A tryptophan sits on a helix of our target, with a methionine about one turn away and loops carrying aspartates nearby. That is the surface we are working with. It belongs to a bacterial polymerase beta nucleotidyltransferase domain-containing protein, and our sequence may be just one domain of it.

Here is the target: MVAQEIRDIVSRFVEVVASRGIHIDKTMLYGSFATGTQTPDSDLDIAVISCDFGRDRYTEGKMLMQIAWRIDSRLHPVPVSIDSYMNDTWIPLIYEIREHGVEVS

And here is the starting nanobody: QVQLQESGGGLVQPGGSLRLSCAASGFTESILAYRWYRQAPGEEREFVAFIPSFGDGTNYADSVKGRFTISRDNGKNTLYLQMNSLKPEDTAVYFCVAWGAFGGTSWGQGTQVTVSS

Predicted complex (target, then binder):
Amino acid sequence: MVAQEIRDIVSRFVEVVASRGIHIDKTMLYGSFATGTQTPDSDLDIAVISCDFGRDRYTEGKMLMQIAWRIDSRLHPVPVSIDSYMNDTWIPLIYEIREHGVEVS
Amino acid sequence: QVQLQESGGGLVQPGGSLRLSCAASGFTESILAYRWYRQAPGEEREFVAFIPSFGDGTNYADSVKGRFTISRDNGKNTLYLQMNSLKPEDTAVYFCVAWGAFGGTSWGQGTQVTVSS
């Protein structure tokens, strides 16, 4: 369902994130690429779920964005703690990731 | 919440220049990156340019490389697009976009650029 080009981009992103010492529990593609409604210039919305996230989400988000834009300018990463992913289902972003997301790594 | 307002569009002759502005307001500290998109009548929206809100680096669509320059002034919460050597195919509504740290995306209303003799 998800094109190989997209899987390759995500794989490279995840590799760099992991090389920074972040333990990645799960990587979820969400948004238009997950639902098949994408256009060629749609954002690649990626949730990086990690036990290492949750302490300072702004700083975590900046780190992910710094990695992402050097790989593909469509990548829009979001850090998500594993606790929030499992437990915060009333939060709209978490709900969308869980309900409409596709695991890609 | 982030609100975006474009300005600076207009009518210009081929070979001319325009500078678009995009003023951000609201929770602007959440912004991690800015983009410009454009959409011509009857066509899909097209990526134009990208700039992170911190550090250095930019990215451009091949069709505008060397002619357009994206920049930002974080002190004024303003994004710019300097458009030089304009061509009729650059005619479109131009939108600024902000990506938030927590997954949110905000769009401006758009500003019309028309390149015609």
């Amino acid at each position: 369902m998800v094109a190989q080009e997209i899987r390759d981009i995500v794989s490279r992103f995840v590799e760099v994130v992991a090389s920074r010492g972040i333990h990645i529990d799960k990587t979820m593609l969400y948004g238009s690429f997950a639902t098949g409604t994408q256009t060629p210039d749609s954002d690649l919305d990626i949730a990086v779920i990690s036990c290492d996230f949750g302490r300072d989400r702004y700083t975590e988000g900046k780190m992910l964005m710094q990695i992402a834009w050097r790989i593909d300018s469509r990548l829009h990463p979001v850090p998500v703690s594993i606790d929030s992913y499992m437990n915060d289902t009333w939060i709209p972003l978490i709900y969308e990731i869980r309900e409409h997301g596709v695991e890609v790594s | 919440q982030v609100q975006l307002q474009e300005s600076g569009g207009g009518l210009v002759q081929p070979g001319g220049s325009l500078r678009l502005s995009c003023a951000a307001s609201g929770f602007t500290e959440s912004i991690l990156a800015y983009r410009w998109y454009r959409q011509a009548p009857g066509e899909e929206r097209e990526f134009v340019a990208f700039i992170p809100s911190f550090g250095d680096g930019t990215n451009y669509a091949d069709s505008v490389k060397g002619r357009f320059t994206i920049s930002r002034d974080n002190g004024k919460n303003t994004l710019y697009l300097q458009m030089n050597s304009l061509k009729p195919e650059d005619t479109a509504v131009y939108f600024c976009v902000a990506w938030g740290a927590f997954g949110g995306t905000s769009w401006g209303q758009g500003t019309q650029v028309t390149v015609s003799s």

All the structures and binding effects are computed estimates, and only experiments could confirm them. Residues are numbered sequentially along each chain, with no antibody numbering scheme.

At the start, the binder's CDR1 and CDR2 loops rest on the target helix bearing Tyr58, Met65 and that tryptophan, Trp69. CDR3 reaches the target strand at His76, and the framework meets the target's Asp41 and Asp43. Each round mutates the best binder so far, which we call the working design.

## Round 1

We change phenylalanine 50 to methionine in CDR2 and phenylalanine 102 to glycine in CDR3. Against the starting design, the prediction is stronger binding.

Phe50 lies against the target's Trp69 and Ser73, while the flexible Met50 keeps only Trp69. Gly102 gives up the ring's packing on the target's Arg57, and the binder's Asn59 loses its hydrogen bond to target Ser73. These losses do not explain the gain, and we cannot credit either mutation alone. Both go forward.

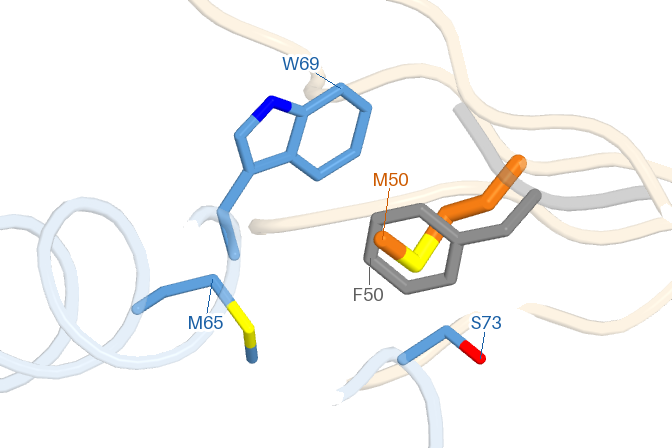
Phenylalanine 50 to methionine beside Met65, Trp69 and Ser73, with the old side chain gray, the new one orange and target residues blue. Dashes in these pictures mark polar contacts in a single prediction; some don't hold up in repeat predictions, and the text doesn't count them.

## Round 2

With phenylalanine 54 to leucine and asparagine 59 to leucine, both in CDR2, the predicted association seems to deteriorate sharply.

Phe54 covers the target's Lys62, Met65 and Gln66, whereas Asn59 only grazes target Ser73. The variant has no reliable placement, so we have no new contacts to read. Leucine may be too small to replace the ring, though either mutation could be responsible. The working design stands.

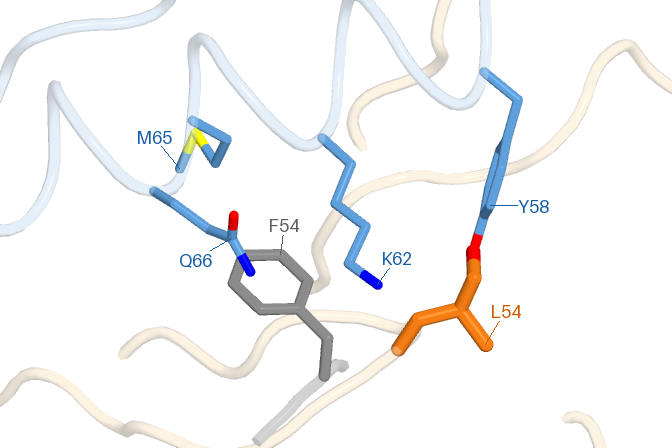
Phenylalanine 54 to leucine, with the target's Tyr58, Lys62, Met65 and Gln66.

## Round 3

In CDR1 we take glutamate 29 to threonine and isoleucine 31 to threonine. Predicted binding strength seems far lower than for the working design.

Glu29 has no lasting contact with the target, and Ile31 just brushes its Tyr58. Yet the variant cannot be positioned with confidence. The contacts leave this unexplained, although the residues might support the loop's shape. We keep neither mutation.

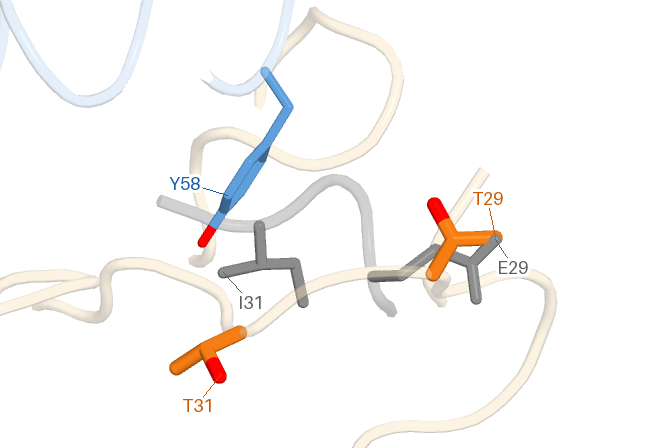
Isoleucine 31 to threonine and glutamate 29 to threonine, laid onto the earlier pose, with the target's Tyr58.

## Round 4

Now phenylalanine 27 to arginine in CDR1, with glycine 103 to aspartate in CDR3. Versus the working design: much weaker, by prediction.

Phe27 makes no consistent target contact, and Gly103 lightly meets the target's His76 and Val78. No dependable complex emerges. Phenylalanine at 27 often tucks into a nanobody's own fold, and aspartate brings charge near a valine, so either change could plausibly hurt. Both are dropped.

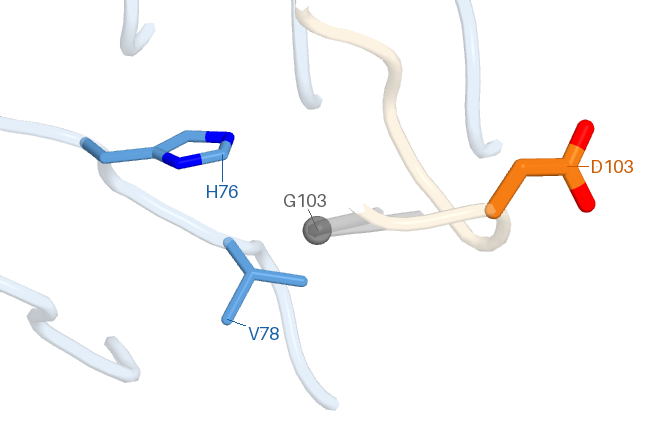
Glycine 103 to aspartate, laid onto the earlier pose, with the target's His76 and Val78.

## Round 5

With serine 53 to tyrosine, glycine 57 to leucine and threonine 58 to aspartate, all in CDR2, the modelled association seems to deteriorate greatly.

The binder's Gly57 hydrogen-bonds through its backbone to the target's Trp69. Ser53 skims the target's Tyr58, and the binder's Thr58 has no regular partner. The variant's position is uncertain. Added bulk may distort the loop, but we cannot separate the mutations, and none is retained.

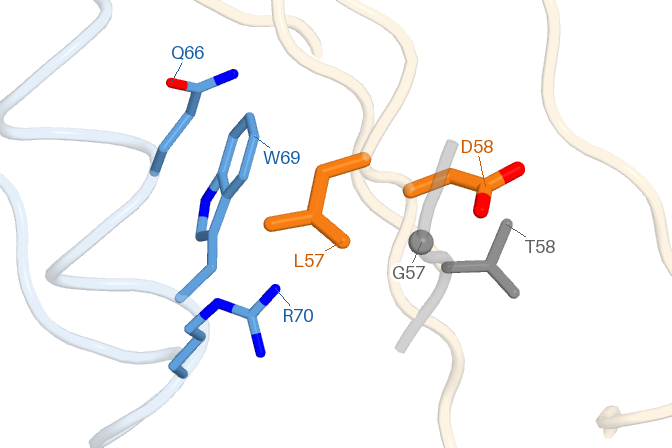
Glycine 57 to leucine and threonine 58 to aspartate, with the target's Gln66, Trp69 and Arg70.

## Round 6

Here phenylalanine 54 to leucine comes with asparagine 59 to serine. Computed binding strength seems far below that of the working design.

Again the ring over the target's Lys62, Met65 and Gln66 is gone, and again there is no trustworthy pose. Leu54 is common to this round and round 2, which casts suspicion on it, but both variants also remove Asn59. We stay with the working design.

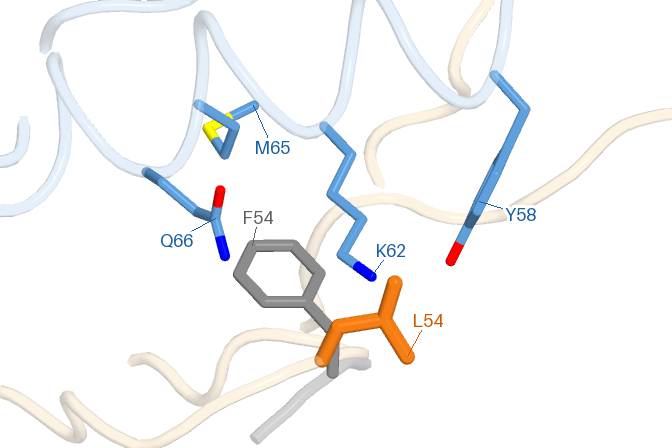
Phenylalanine 54 to leucine, laid onto the earlier pose, with the target's Tyr58, Lys62, Met65 and Gln66.

## Round 7

Next, serine 30 to aspartate in CDR1 and glycine 104 to phenylalanine in CDR3. Set against the working design, predicted binding is stronger.

Ser30 has no stable partner, but Asp30 forms a salt bridge with the target's Arg57. Phe104, like the glycine before it, only grazes target His76. The charge pair is the likelier explanation, though it is not tested alone. Both mutations join the working design.

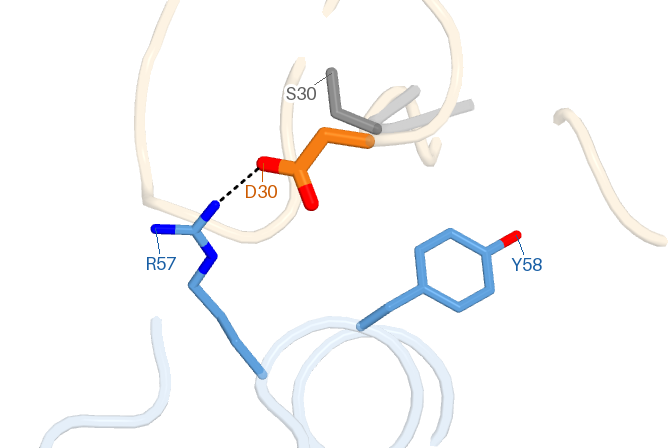
Serine 30 to aspartate, with the target's Arg57 and Tyr58.

## Round 8

With leucine 32 to isoleucine, methionine 50 to leucine and threonine 105 to aspartate, one in each CDR, the predicted association seems to deteriorate severely.

Leu32 nestles among the target's Tyr58, Gly61, Lys62 and Met65. Met50 now touches target Trp69 and Ser73, and Thr105 sits at the fringe of target Asp43 and His76. The variant finds no convincing pose. Altered branching could spoil the packing, or Asp105 could repel the target's Asp43. All are discarded.

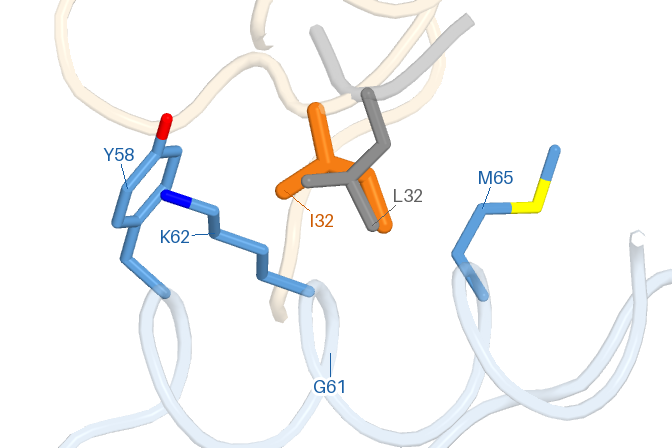
Leucine 32 to isoleucine, with the target's Tyr58, Gly61, Lys62 and Met65.

## Round 9

We change proline 52 to leucine in CDR2. Predicted binding strength seems higher than for the working design.

Proline contacts the target's Trp69, and leucine reaches its Met65 as well. The binder's Asn59 now lies against Trp69 and hydrogen-bonds to that residue's backbone. Meanwhile the binder's Ala33, Met50 and Phe54 lose packing on target Trp69, Ser73 and Met65, respectively. Replacing the rigid proline may let the loop settle better on the helix. Leu52 goes forward.

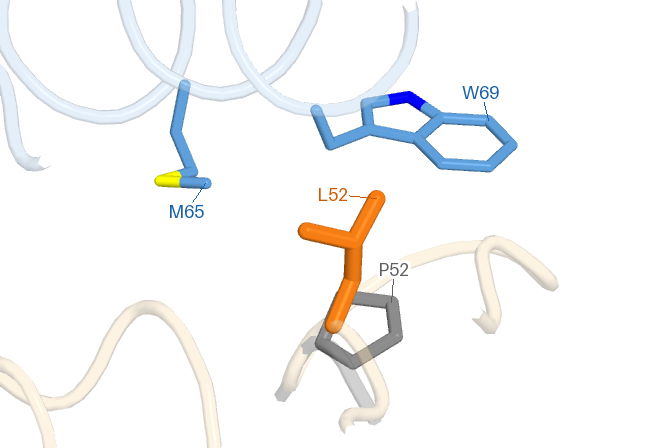
Proline 52 to leucine, with the target's Met65 and Trp69.

## Round 10

Now leucine 52 to valine. Versus the working design, the prediction is roughly equivalent.

The shorter valine keeps the target's Trp69 but misses its Met65, which the binder's Phe54 picks up again. Met50 regains target Ser73, while Asn59 stops packing on Trp69. So leucine's extra reach seems dispensable, perhaps because neighbors compensate. We keep Leu52.

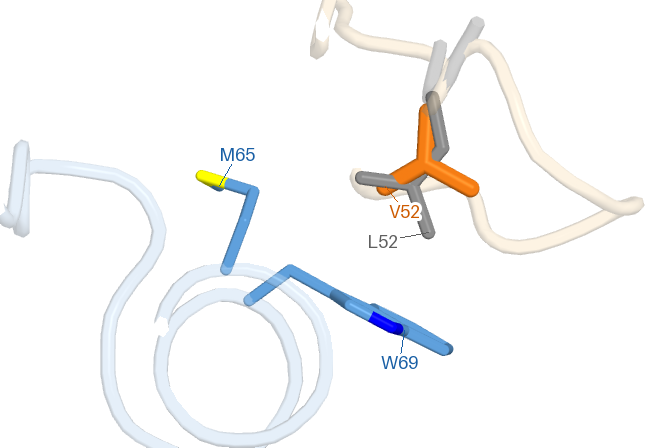
Leucine 52 to valine, with the target's Met65 and Trp69.

## Round 11

With glycine 55 to aspartate and threonine 58 to serine in CDR2, plus glycine 100 to leucine in CDR3, the computed association seems to improve.

Position 55 has no steady partner either way. Before and after, binder position 58 only skims the target's Trp69, and position 100 its His76. The visible gain is indirect: the binder's Asn59 recovers its hydrogen bond to target Ser73. That may help, but we cannot say which mutation brings it about. All three are carried forward.

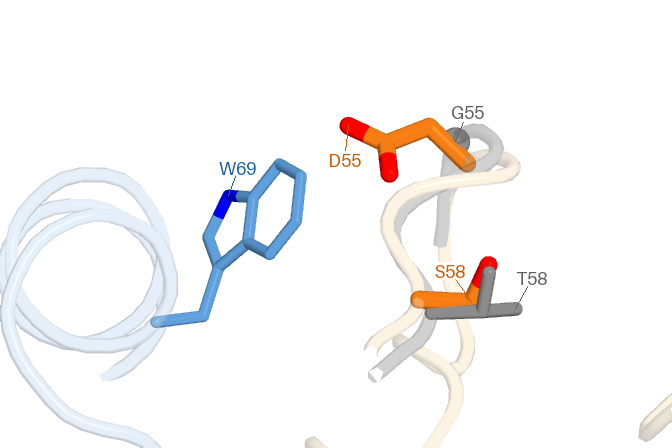
Threonine 58 to serine and glycine 55 to aspartate, with the target's Trp69.

## Round 12

We combine isoleucine 31 to methionine in CDR1 with leucine 52 to arginine and phenylalanine 54 to isoleucine in CDR2. Predicted binding strength seems far lower than for the working design.

Ile31 is marginal at the target's Tyr58, but Leu52 covers its Met65 and Trp69, and Phe54 its Lys62 and Gln66. The variant cannot be placed reliably. A charge on that nonpolar patch and the loss of the ring are both plausible causes. Nothing is kept.

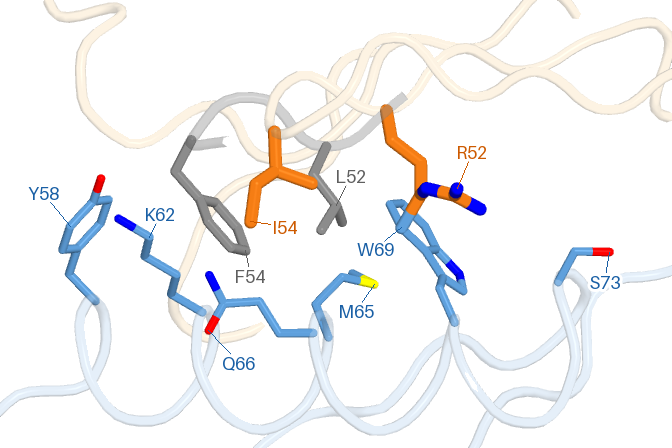
Phenylalanine 54 to isoleucine and leucine 52 to arginine, with target residues including Lys62, Met65, Gln66 and Trp69.

## Round 13

Next is asparagine 59 to tryptophan in CDR2. Compared with the working design: weaker, in the model.

Tryptophan still hydrogen-bonds to the target's Ser73 and now packs against it, while the binder's Phe47 loses that contact. But both the packing on target Trp69 and the hydrogen bond to its backbone disappear. A small amide seems better suited to linking these target residues, so Asn59 stays.

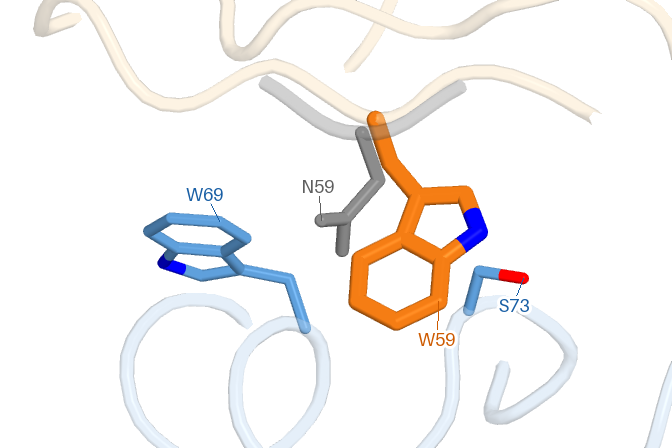
Asparagine 59 to tryptophan, with the target's Trp69 and Ser73.

## Round 14

With tryptophan 99 to leucine in CDR3, the predicted association seems to deteriorate greatly.

The broad indole spans the target's Asp43, Met65, Leu75 and His76, and leucine retains only Met65 and His76. The binder's Arg35 gains a salt bridge to target Asp43 and a hydrogen bond to the backbone of target Leu75, and Met50 regains target Ser73. Apparently these cannot make up for the space the ring fills. Trp99 remains.

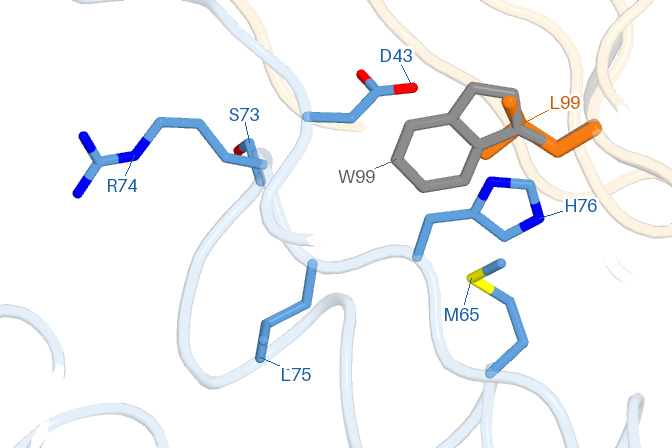
Tryptophan 99 to leucine, with target residues including Asp43, Met65, Leu75 and His76.

## Round 15

Here we take arginine 35 to glutamine in CDR1 and glycine 103 to leucine in CDR3. Modelled binding strength seems far beneath that of the working design.

Arg35 hydrogen-bonds to the backbone of the target's Ser73, and Gly103 lies lightly by target Tyr30, His76 and Val78. No credible pose results. Glutamine may be too short for that bond, or leucine may crowd CDR3. We adopt neither.

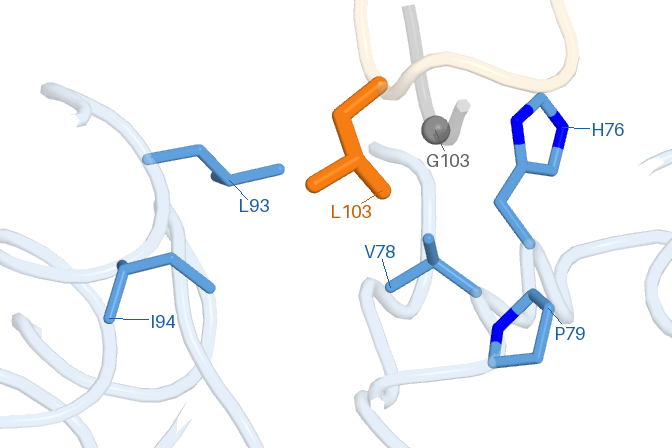
Glycine 103 to leucine, with target residues including His76, Val78 and Leu93.

## Round 16

Now leucine 32 to tryptophan in CDR1. Versus the working design, predicted binding is much weaker.

Tryptophan keeps the target's Tyr58, Gly61 and Met65 but loses its Lys62. The binder's Asp30 gains packing on target Tyr58, and Phe54 on Met65, yet Asn59 loses its hydrogen bond to the backbone of target Trp69. The hollow over Gly61 probably fits leucine closely, so a different shape shifts the interface. Leu32 stays.

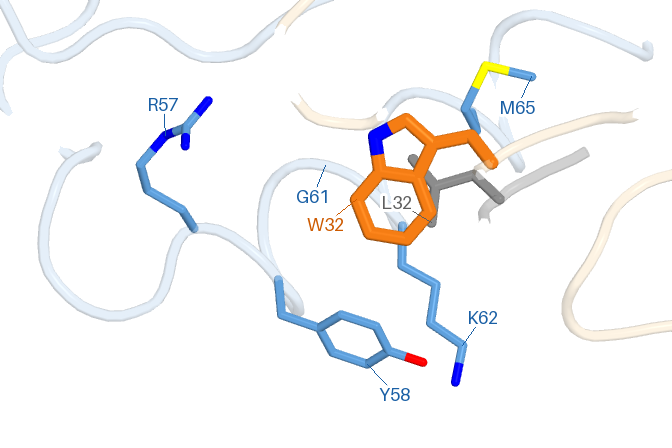
Leucine 32 to tryptophan, with the target's Arg57, Tyr58, Gly61, Lys62 and Met65.

## Round 17

With alanine 101 to proline and glycine 103 to arginine, both in CDR3, the computed association seems to deteriorate sharply.

Pro101 keeps alanine's contact with the target's Tyr58 and adds its Arg57, while Arg103 reaches target Leu93. However, the binder's Asp30 loses its salt bridge, and Asn59 trades its packing on target Trp69 and its hydrogen bond to Ser73 for simple contact with Ser73. The framework's Glu46 also comes near the like-charged target Asp41. These distant costs seem to outweigh the local gains, and both mutations are dropped.

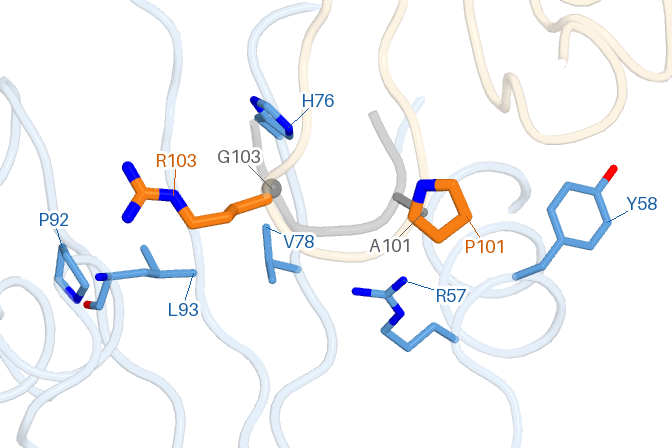
Glycine 103 to arginine and alanine 101 to proline, with target residues including Arg57, Tyr58 and Leu93.

## What this target wants

The best design overall comes from round 11, and it is predicted to bind far better than the start, with a confidently modelled interface. It carries Asp30, Met50, Leu52, Asp55, Ser58, Leu100, Gly102 and Phe104.

Here is its sequence: QVQLQESGGGLVQPGGSLRLSCAASGFTEDILAYRWYRQAPGEEREFVAMILSFDDGSNYADSVKGRFTISRDNGKNTLYLQMNSLKPEDTAVYFCVAWLAGGFTSWGQGTQVTVSS

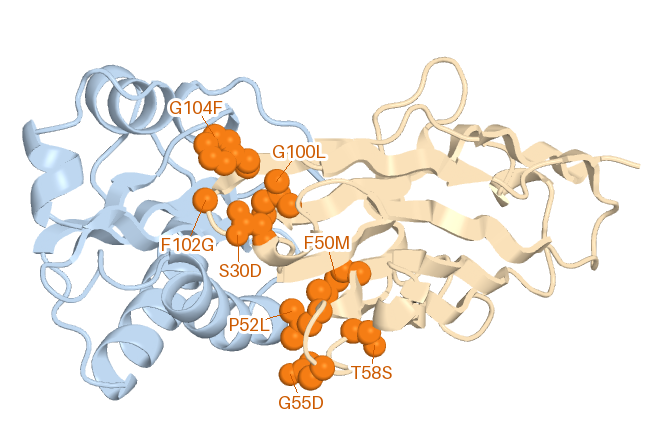
The whole final complex, with the target pale blue, the binder pale orange and side chains that differ from the start as orange spheres.

The predictions favor nonpolar side chains of the appropriate size: leucine at binder position 32 over the target's Gly61, leucine or valine at 52 against its Trp69, and tryptophan at 99 between its Asp43, Met65 and His76. Met50 and Phe54 complete the cover of the helix, though neither is tested alone.

Around that packing, they favor well-placed polar groups. The binder's Asn59 links target Trp69 and Ser73, Asp30 pairs with target Arg57, and Arg35 meets the backbone of target Ser73. In the framework, Tyr37 and the backbone of Phe47 hydrogen-bond to the target's Asp43 and Asp41.

They argue against tryptophan at binder positions 32 or 59 and against shrinking 99 to leucine. Every variant replacing Phe54 or Gly103 also fares badly, although always alongside other mutations. Above all, the predictions favor preserving the existing fit, and they warn against adding local contacts at the expense of hydrogen bonds and charge pairs elsewhere.